Mutating a minibinder against a bacterial GNAT family N-acetyltransferase

The target was a bacterial GNAT family N-acetyltransferase.

Target sequence: MQIHFSQWQLRSFHPDDAPALAKYANNRNVSRNLWDKHPYPYRLADAAEWIQYAMQQEPETIFAIASATEVIGCIGMLPQSDVARLSAEVGYWLGEPFWGQGITTSALQALTEYAFTQLGMVRLFASVMEWNPASARVLEKAGYQYEGRLRKSAIKDGQIIDQWLYAMVRE

Starting binder sequence: YKPRKPVVIDLRAAKTAKARDEAKDAVLAALKELGIKDAILIYIKDKKGNPRIIVPVLTEEERQKVRKAVKELGLKEL

Predicted structure:
Amino acid sequence: MQIHFSQWQLRSFHPDDAPALAKYANNRNVSRNLWDKHPYPYRLADAAEWIQYAMQQEPETIFAIASATEVIGCIGMLPQSDVARLSAEVGYWLGEPFWGQGITTSALQALTEYAFTQLGMVRLFASVMEWNPASARVLEKAGYQYEGRLRKSAIKDGQIIDQWLYAMVRE
Amino acid sequence: YKPRKPVVIDLRAAKTAKARDEAKDAVLAALKELGIKDAILIYIKDKKGNPRIIVPVLTEEERQKVRKAVKELGLKEL
Repeated sequence: MQIHFSQWQLRSFHPDDAPALAKYANNRNVSRNLWDKHPYPYRLADAAEWIQYAMQQEPETIFAIASATEVIGCIGMLPQSDVARLSAEVGYWLGEPFWGQGITTSALQALTEYAFTQLGMVRLFASVMEWNPASARVLEKAGYQYEGRLRKSAIKDGQIIDQWLYAMVRE
Repeated sequence: YKPRKPVVIDLRAAKTAKARDEAKDAVLAALKELGIKDAILIYIKDKKGNPRIIVPVLTEEERQKVRKAVKELGLKEL
């Protein structure tokens, strides 16, 4: 599957993506703002494992953010369950050389369009660590609305921190 | 978010990967020609495995322009 926006795309992961994925994922400035499931150091085996997991999703919910030549980041959603089954939590990261170009905002807009029009979702949300205002700006630029402060909702690098809840809902 | 009805293109007649890639490129070129800023093209298979292109649009005017371009390319709208 492919979702084109400008010179970039969201696409299905492929096993050959592992070297480029590991290269860009192995960056403390990237990993410090992500869940502990994104390890540091990030190794080739971690990339291979993630790619296999992404390729197994049905429907497809986890995509490479890619240039014409290589994967440069990741974006996806985690569908919720039971009464929340029409909601999904979004997560994303982009290789540091590609920051500051609006790529993540455009990727999130493309994912949001796909989720609402193809997957039948009615709500996408993200919990942003309080020290990550860049991610909050991405969400705001993509049209996500602030819904609240999640007090002491995360622990990262031994620090208990708040998160900011953002969501987009389909009318 | 209030999406308008997208333009959906049936690609079942494009029997090869090359033919499907050519259709994608033709639609992308048409969107650029129409001046649709920040155009999104979704290439996906439905639940039966049938390929399609989906073009979300912001306005009814854009939808009609895209529909006309799709017809001029010889592609079938669903």

All structures and binding outcomes here were computed predictions, and none was measured.

The model said Y43P, I44L and I54F weakened the interface relative to the starting design, the first parent. In the parent, binder Tyr43 made a backbone hydrogen bond with target Gln2, binder Ile44 lay against target Met1 and Gln118, and binder Ile54 grazed that glutamine. The mutant could not be placed reliably. Proline lacks an amide hydrogen and may have disturbed the binder's second strand, but it was not tested alone.

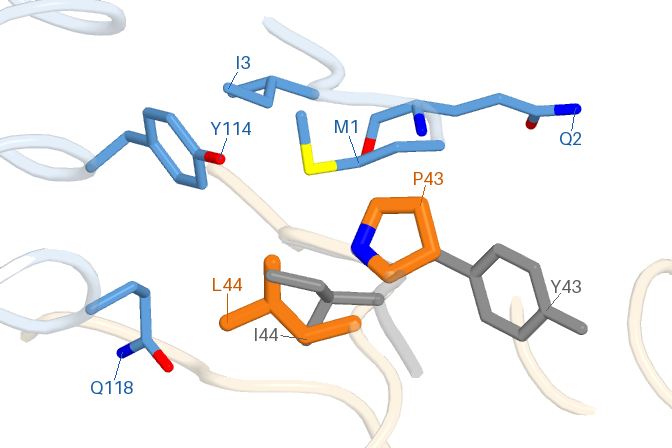
I44L and Y43P overlaid on the parent's pose near target Met1, Gln2 and Gln118, with old side chains in gray, new ones in orange and target residues in blue. These views use one predicted model apiece and draw its polar contacts as dashes; only those that persist from model to model count as bonds in the text.

Logged Y1H, K2R and I44V. Predicted affinity for the target worsened. Binder Tyr1, in the terminal loop, had hydrogen-bonded to target Glu113, nestled against Phe116, Met168 and Arg170, and paired its backbone with Val169 and Glu171. Binder Lys2 had touched target Glu171. Histidine and valine were smaller than the residues they replaced, but without a dependable pose, lost packing was only a guess.

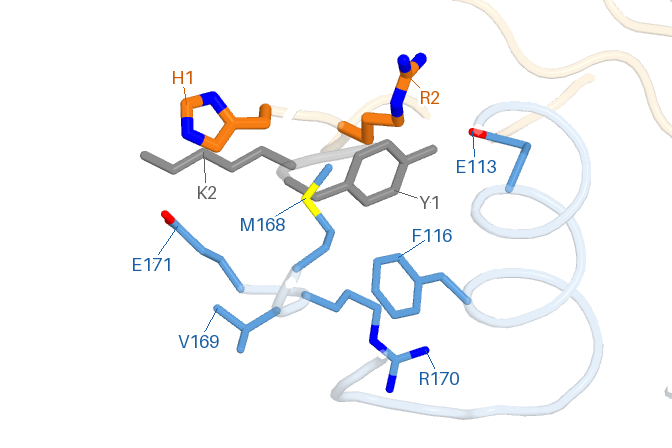
Y1H and K2R overlaid on the parent's pose near target Glu113, Phe116 and Glu171.

The predicted interface score for Y1A, L41W and I42L was likely worse than the parent's. On the binder's second strand, Leu41 had met target His4 through both backbone and side chain, and binder Ile42 had rested on target Ile3. Alanine removed the terminal ring while tryptophan added bulk to the strand. No trustworthy complex emerged to show which mattered.

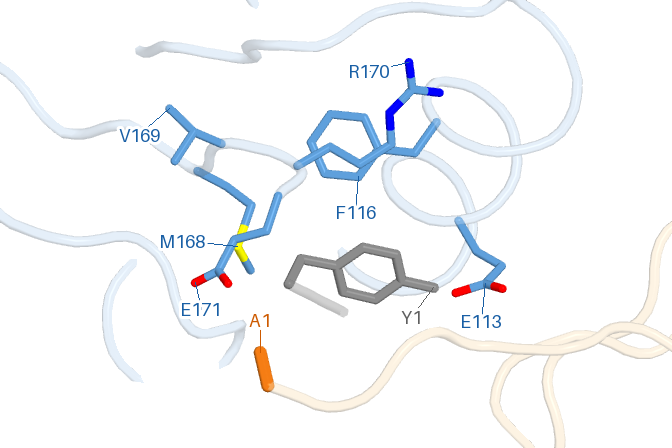
Y1A overlaid on the parent's pose near target Glu113, Phe116, Met168 and Arg170.

The model said I42N, Y43L and P56K weakened the interface. Binder Pro56, on the third strand, had leaned on target Glu113. Lysine offered an opposite charge there, yet the mutant's binding position was uncertain. A polar asparagine may have been a poor neighbour for target Ile3.

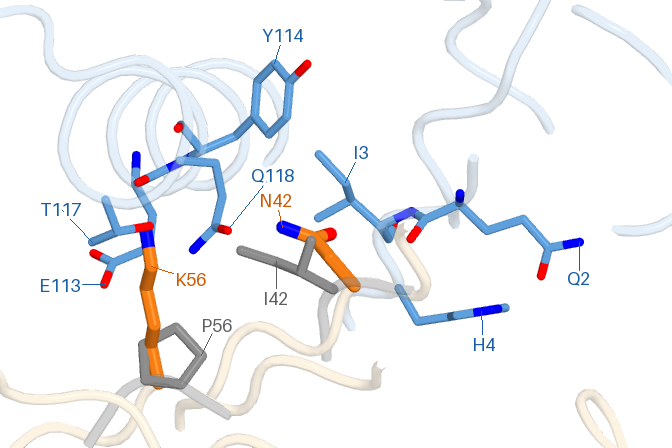
I42N and P56K overlaid on the parent's pose near target Ile3, Glu113 and Tyr114.

Logged A39L, L41E and Y43F. Modelled affinity worsened. Binder Ala39, in a loop, had only brushed target His4, Phe5 and Ser6. Glutamate put a charge where leucine had covered target His4, a possible cost, but again no reliable pose was available to explain the result.

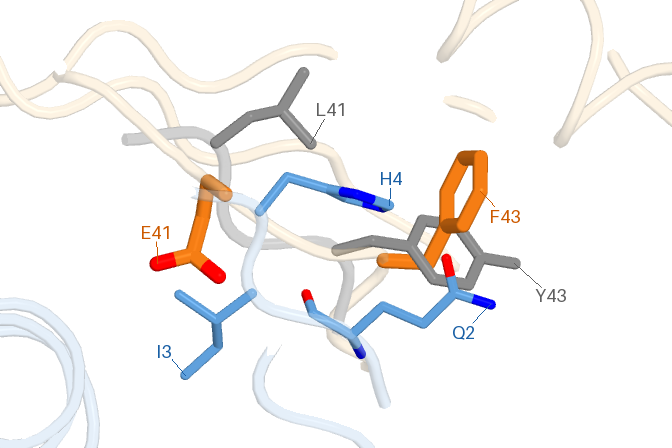
L41E and Y43F overlaid on the parent's pose near target Gln2, Ile3 and His4.

The computed interface score for P6K, I42F and Y43L was likely far better than the parent's. Where binder Ile42 had reached only target Ile3, the new phenylalanine also reached Glu113 and Tyr114 on the target's helix. Binder Leu43 kept the backbone bond to target Gln2 and added packing against it, and binder Lys24 gained contact with target His4. Binder position 6 made no lasting contact before or after. A ring bridging the target's strand and helix seemed a plausible source of the gain, though it was not isolated. This mutant became the parent.

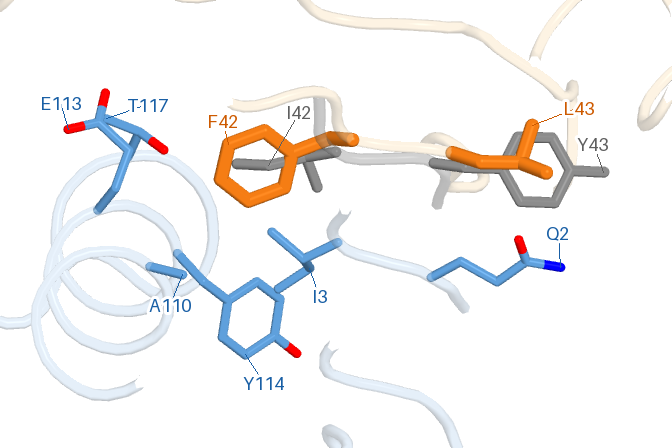
I42F and Y43L with target Gln2, Ile3, Glu113 and Tyr114.

The model said L43K, I44Y and I54T greatly weakened the interface. Binder Lys43 held the backbone bond to target Gln2 but lost the packing. Binder Ile44 had touched target Met1, Tyr114 and Gln118, whereas tyrosine kept only Met1, and binder Thr54 lost the faint contact with target Gln118. New contacts from binder Ile40 to target Ala110 and from binder Phe42 to target Met1 apparently did not compensate. The parent was kept.

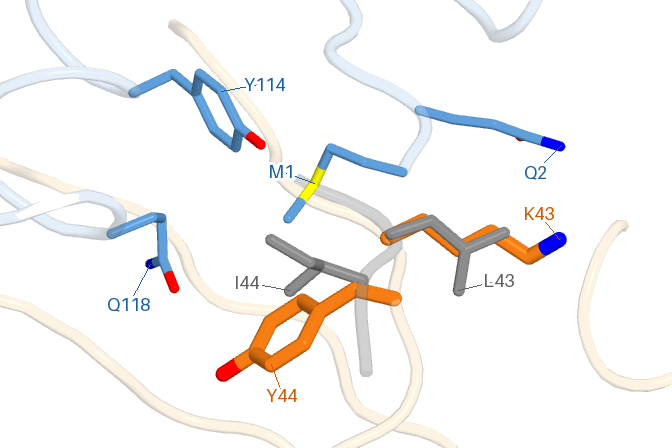
I44Y and L43K with target Met1, Gln2, Tyr114 and Gln118.

Logged D21E, I44M and P56A. Predicted affinity improved greatly. On the binder's first helix, Asp21 had scarcely reached target Gln2, while glutamate, one carbon longer, hydrogen-bonded to it. Binder Met44 lay against target Met1 and Gln118, though no longer Tyr114, and binder Ala56 stayed against target Glu113. Elsewhere, binder Lys6 gained contact with target Thr117, and binder Ile40 with target Ala110 and Glu113, while binder Tyr1 and Lys2 let go of target Glu171. These scattered changes suggested that the binder had settled differently, with no single mutation clearly responsible. All three were carried forward into the new parent.

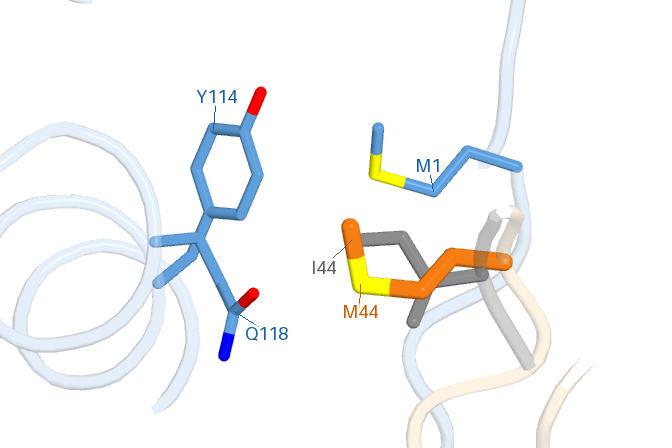
I44M with target Met1, Tyr114 and Gln118.

The predicted interface score for Y1M, T16S and E21D was likely worse than the parent's. Methionine at binder position 1 touched target Thr112, Glu113, Phe116 and Met168, but lost the hydrogen bonds to Glu113 and Val169 and the contact with Arg170. Binder loop position 16 had no lasting contact either way. Binder Asp21 now bonded to target Gln2 too, so that bond did not require glutamate's length. The missing tyrosine seemed the likeliest cost.

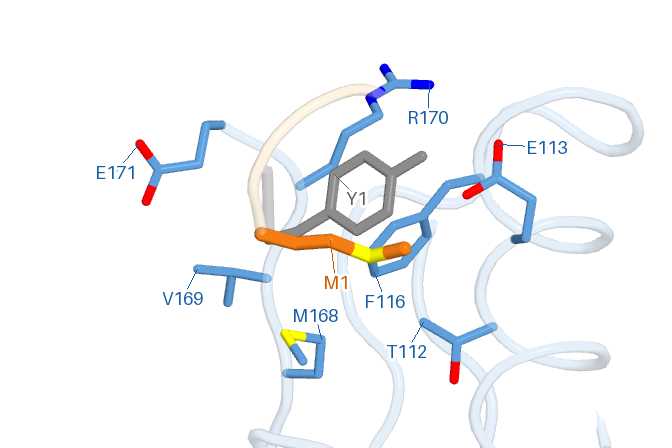
Y1M with target Thr112, Glu113, Phe116 and Met168.

The model said L28K, L43F and A56G weakened the interface sharply. Binder Leu28, on the first helix, had rested against target His4, which lysine hardly reached. Glycine gave up alanine's contact with target Glu113. Binder Phe43 added packing against target His4, but binder Glu21 and Lys24 lost their hydrogen bonds to target Gln2, and Lys24 also left the histidine. The binder's helix appeared to have loosened its hold.

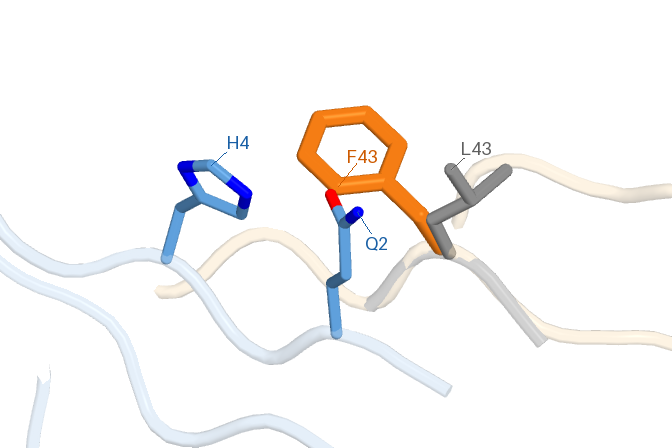
L43F with target Gln2 and His4.

Logged E21M, F42Y and M44F. Expected affinity worsened greatly. Binder Met21 could not replace glutamate's hydrogen bond to target Gln2, and binder Phe44 kept target Met1 but lost Gln118. Binder Tyr42 retained the ring's contacts and added a hydrogen bond to the backbone of target Tyr114. Meanwhile, target Glu113 lost a salt bridge with binder Arg4 and its contact with binder Ile40. The added bond seemed too little to offset these losses.

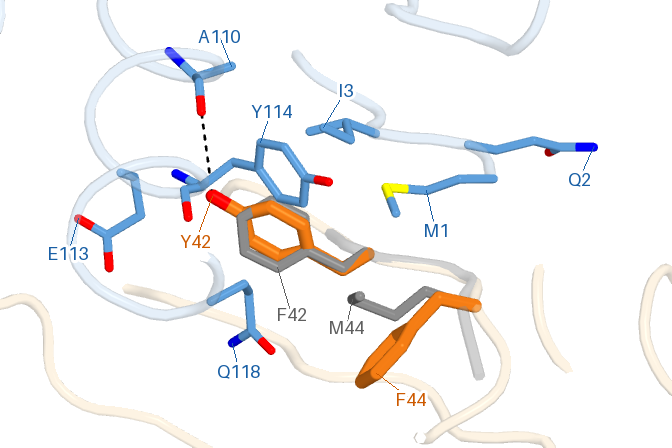
F42Y and M44F with target Met1, Ile3, Tyr114 and Gln118.

The computed interface score for Y1M, K6Y and M44D was likely worse than the parent's. Methionine again lacked the hydrogen bonds of binder Tyr1. On the binder's first strand, Tyr6 traded lysine's salt bridge with target Glu113 for a hydrogen bond and packing. Binder Asp44 touched target Met1 but not Gln118, perhaps because it was too short. Each mutation could have contributed.

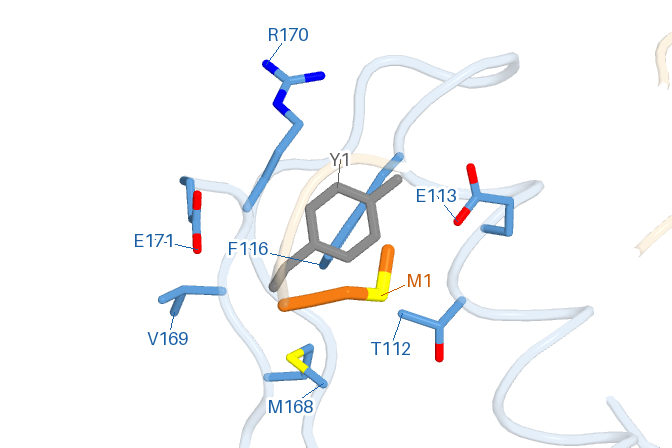
Y1M with target Glu113, Phe116, Val169 and Arg170.

The model said Y1F, L43K and I54Q made the interface much weaker. Binder Phe1 kept the ring packing and added target Thr112 and Thr117, but had no hydroxyl to bond with Glu113. Binder Lys43 retained leucine's contacts this time, and binder Gln54 hydrogen-bonded to target Gln118. Binder Arg4 gained a backbone hydrogen bond to target Glu113, while binder Lys6 left target Thr117. These mixed changes did not explain so large a drop.

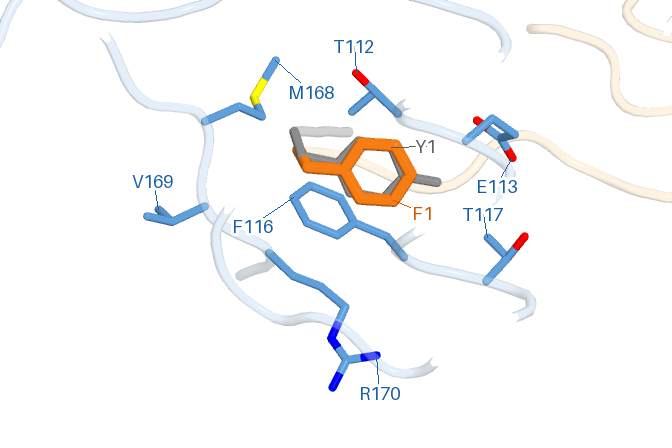
Y1F with target Thr112, Glu113, Phe116 and Thr117.

Logged Y1Q, L28R and L43D. Modelled affinity fell steeply. Of tyrosine's partners, binder Gln1 kept only target Met168. Binder Arg28 still lay against target His4, to which binder Lys24 gained a hydrogen bond. Binder Asp43 kept just its backbone bond to target Gln2, and binder Glu21 lost its bond there. Polar side chains seemed poor substitutes for the packing at binder positions 1 and 43.

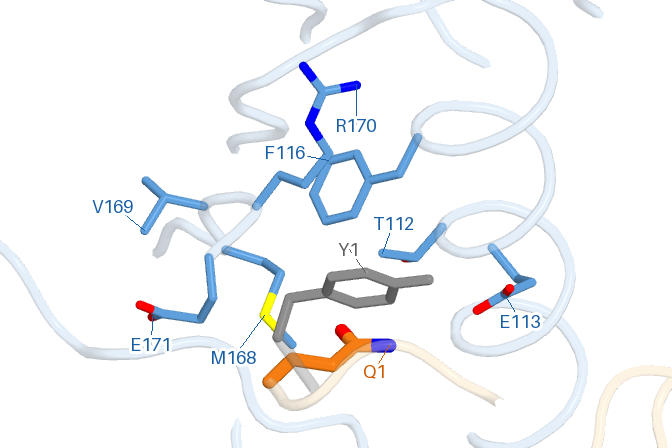
Y1Q with target Glu113, Phe116, Met168 and Arg170.

The predicted interface score for Y1M, I40F and M44E was likely far worse than the parent's. At binder position 1, methionine kept the backbone bond to target Val169 but lost Glu113 and Arg170. Binder Phe40, on the second strand, extended isoleucine's contacts to target Phe5 and Gln109, and binder Glu44 swapped packing against target Gln118 for a hydrogen bond. Losing tyrosine and placing a charge beside target Met1 may have outweighed the added contacts.

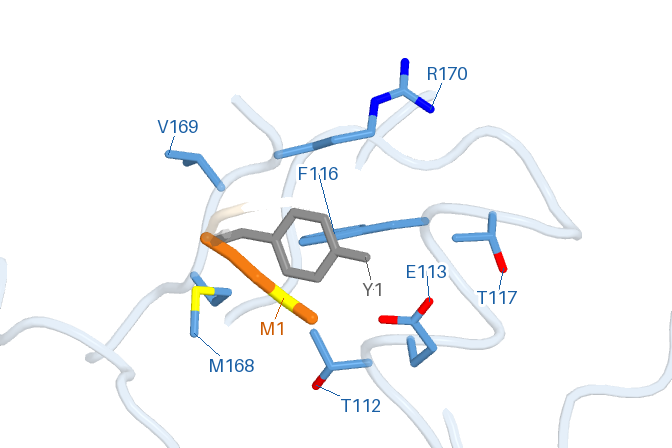
Y1M with target Thr112, Phe116, Met168 and Val169.

The model said I40L, L43A and A56E weakened the interface. Binder Leu40 added contact with target Phe5, while binder Ala43 kept only the backbone bond to target Gln2. Binder Glu56 brought a negative charge close to target Glu113, which probably repelled it. Further off, binder Tyr1 lost its backbone bond to target Val169, binder Lys6 its contact with target Thr117, and binder Glu21 its bond to target Gln2.

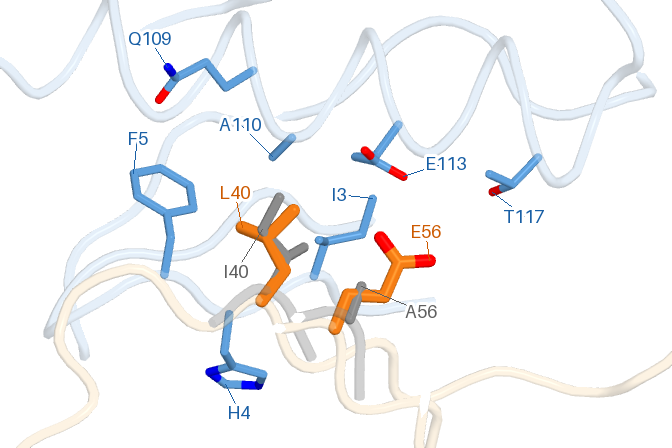
I40L and A56E with target Phe5, Ala110 and Glu113.

Logged Y1W, L41S and A56R. Predicted affinity worsened. Binder Trp1 packed broadly but made no hydrogen bond to target Glu113. Binder Ser41 kept the backbone bond to target His4 without leucine's packing. Binder Arg56 formed a salt bridge with target Glu113 and touched Thr117, while binder Lys6 lost that threonine and binder Lys24 lost its bond to target Gln2. The new charge pair apparently did not cover the losses, and the parent was kept.

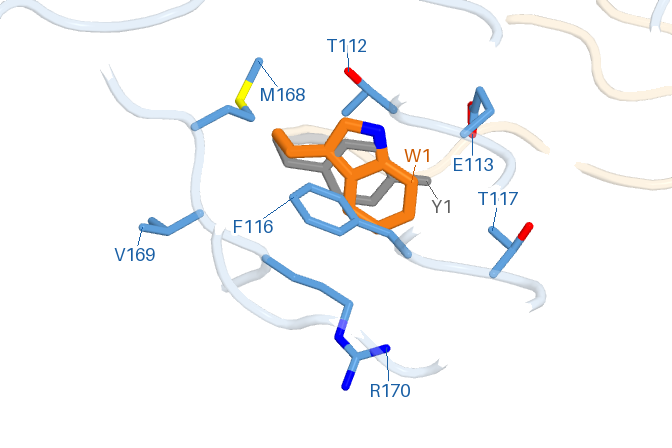
Y1W with target Glu113, Phe116, Thr117 and Arg170.

The best design carried P6K, D21E, I42F, Y43L, I44M and P56A. It was predicted to bind far better than the starting design, and its interface was modelled with confidence.

Final binder sequence: YKPRKKVVIDLRAAKTAKAREEAKDAVLAALKELGIKDAILFLMKDKKGNPRIIVAVLTEEERQKVRKAVKELGLKEL

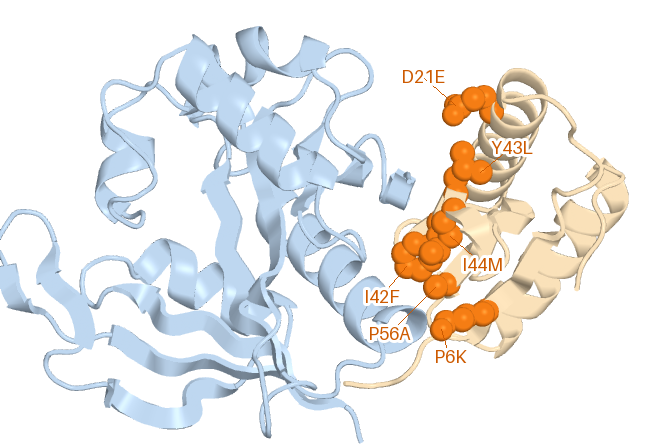
The whole final complex, with the target in pale blue, the binder in pale orange and the side chains that differ from the start as orange spheres.

Overall, the predictions favored a binder that paired a strand with the target's N-terminal strand and covered the neighbouring helix. Binder Leu41 and Leu43 supplied backbone bonds and nonpolar packing to target His4 and Gln2, respectively. Between them, the aromatic ring of Phe42 spanned target Ile3, Glu113 and Tyr114. Aliphatic binder Ile40 met target Ala110 and Glu113, and flexible binder Met44 met target Met1 and Gln118. The binder's helix added hydrogen bonds from Glu21 and Lys24 to target Gln2, and set hydrophobic Leu28 against target His4.

Around target Glu113, the predictions favored positive charges at binder positions 4 and 6, a small alanine at 56, and tyrosine at 1, which alone among the residues tried there was seen to combine ring packing with a hydrogen bond to that glutamate. Because mutations always came in groups, these preferences remained inferences. On that footing, the predictions argued against replacing binder Tyr1, putting proline or strongly polar residues in the binder's strand at 41 to 44, placing an aromatic ring at 44, or adding a negative charge at 56. They also gave little reason to pursue an extra contact at the expense of existing ones.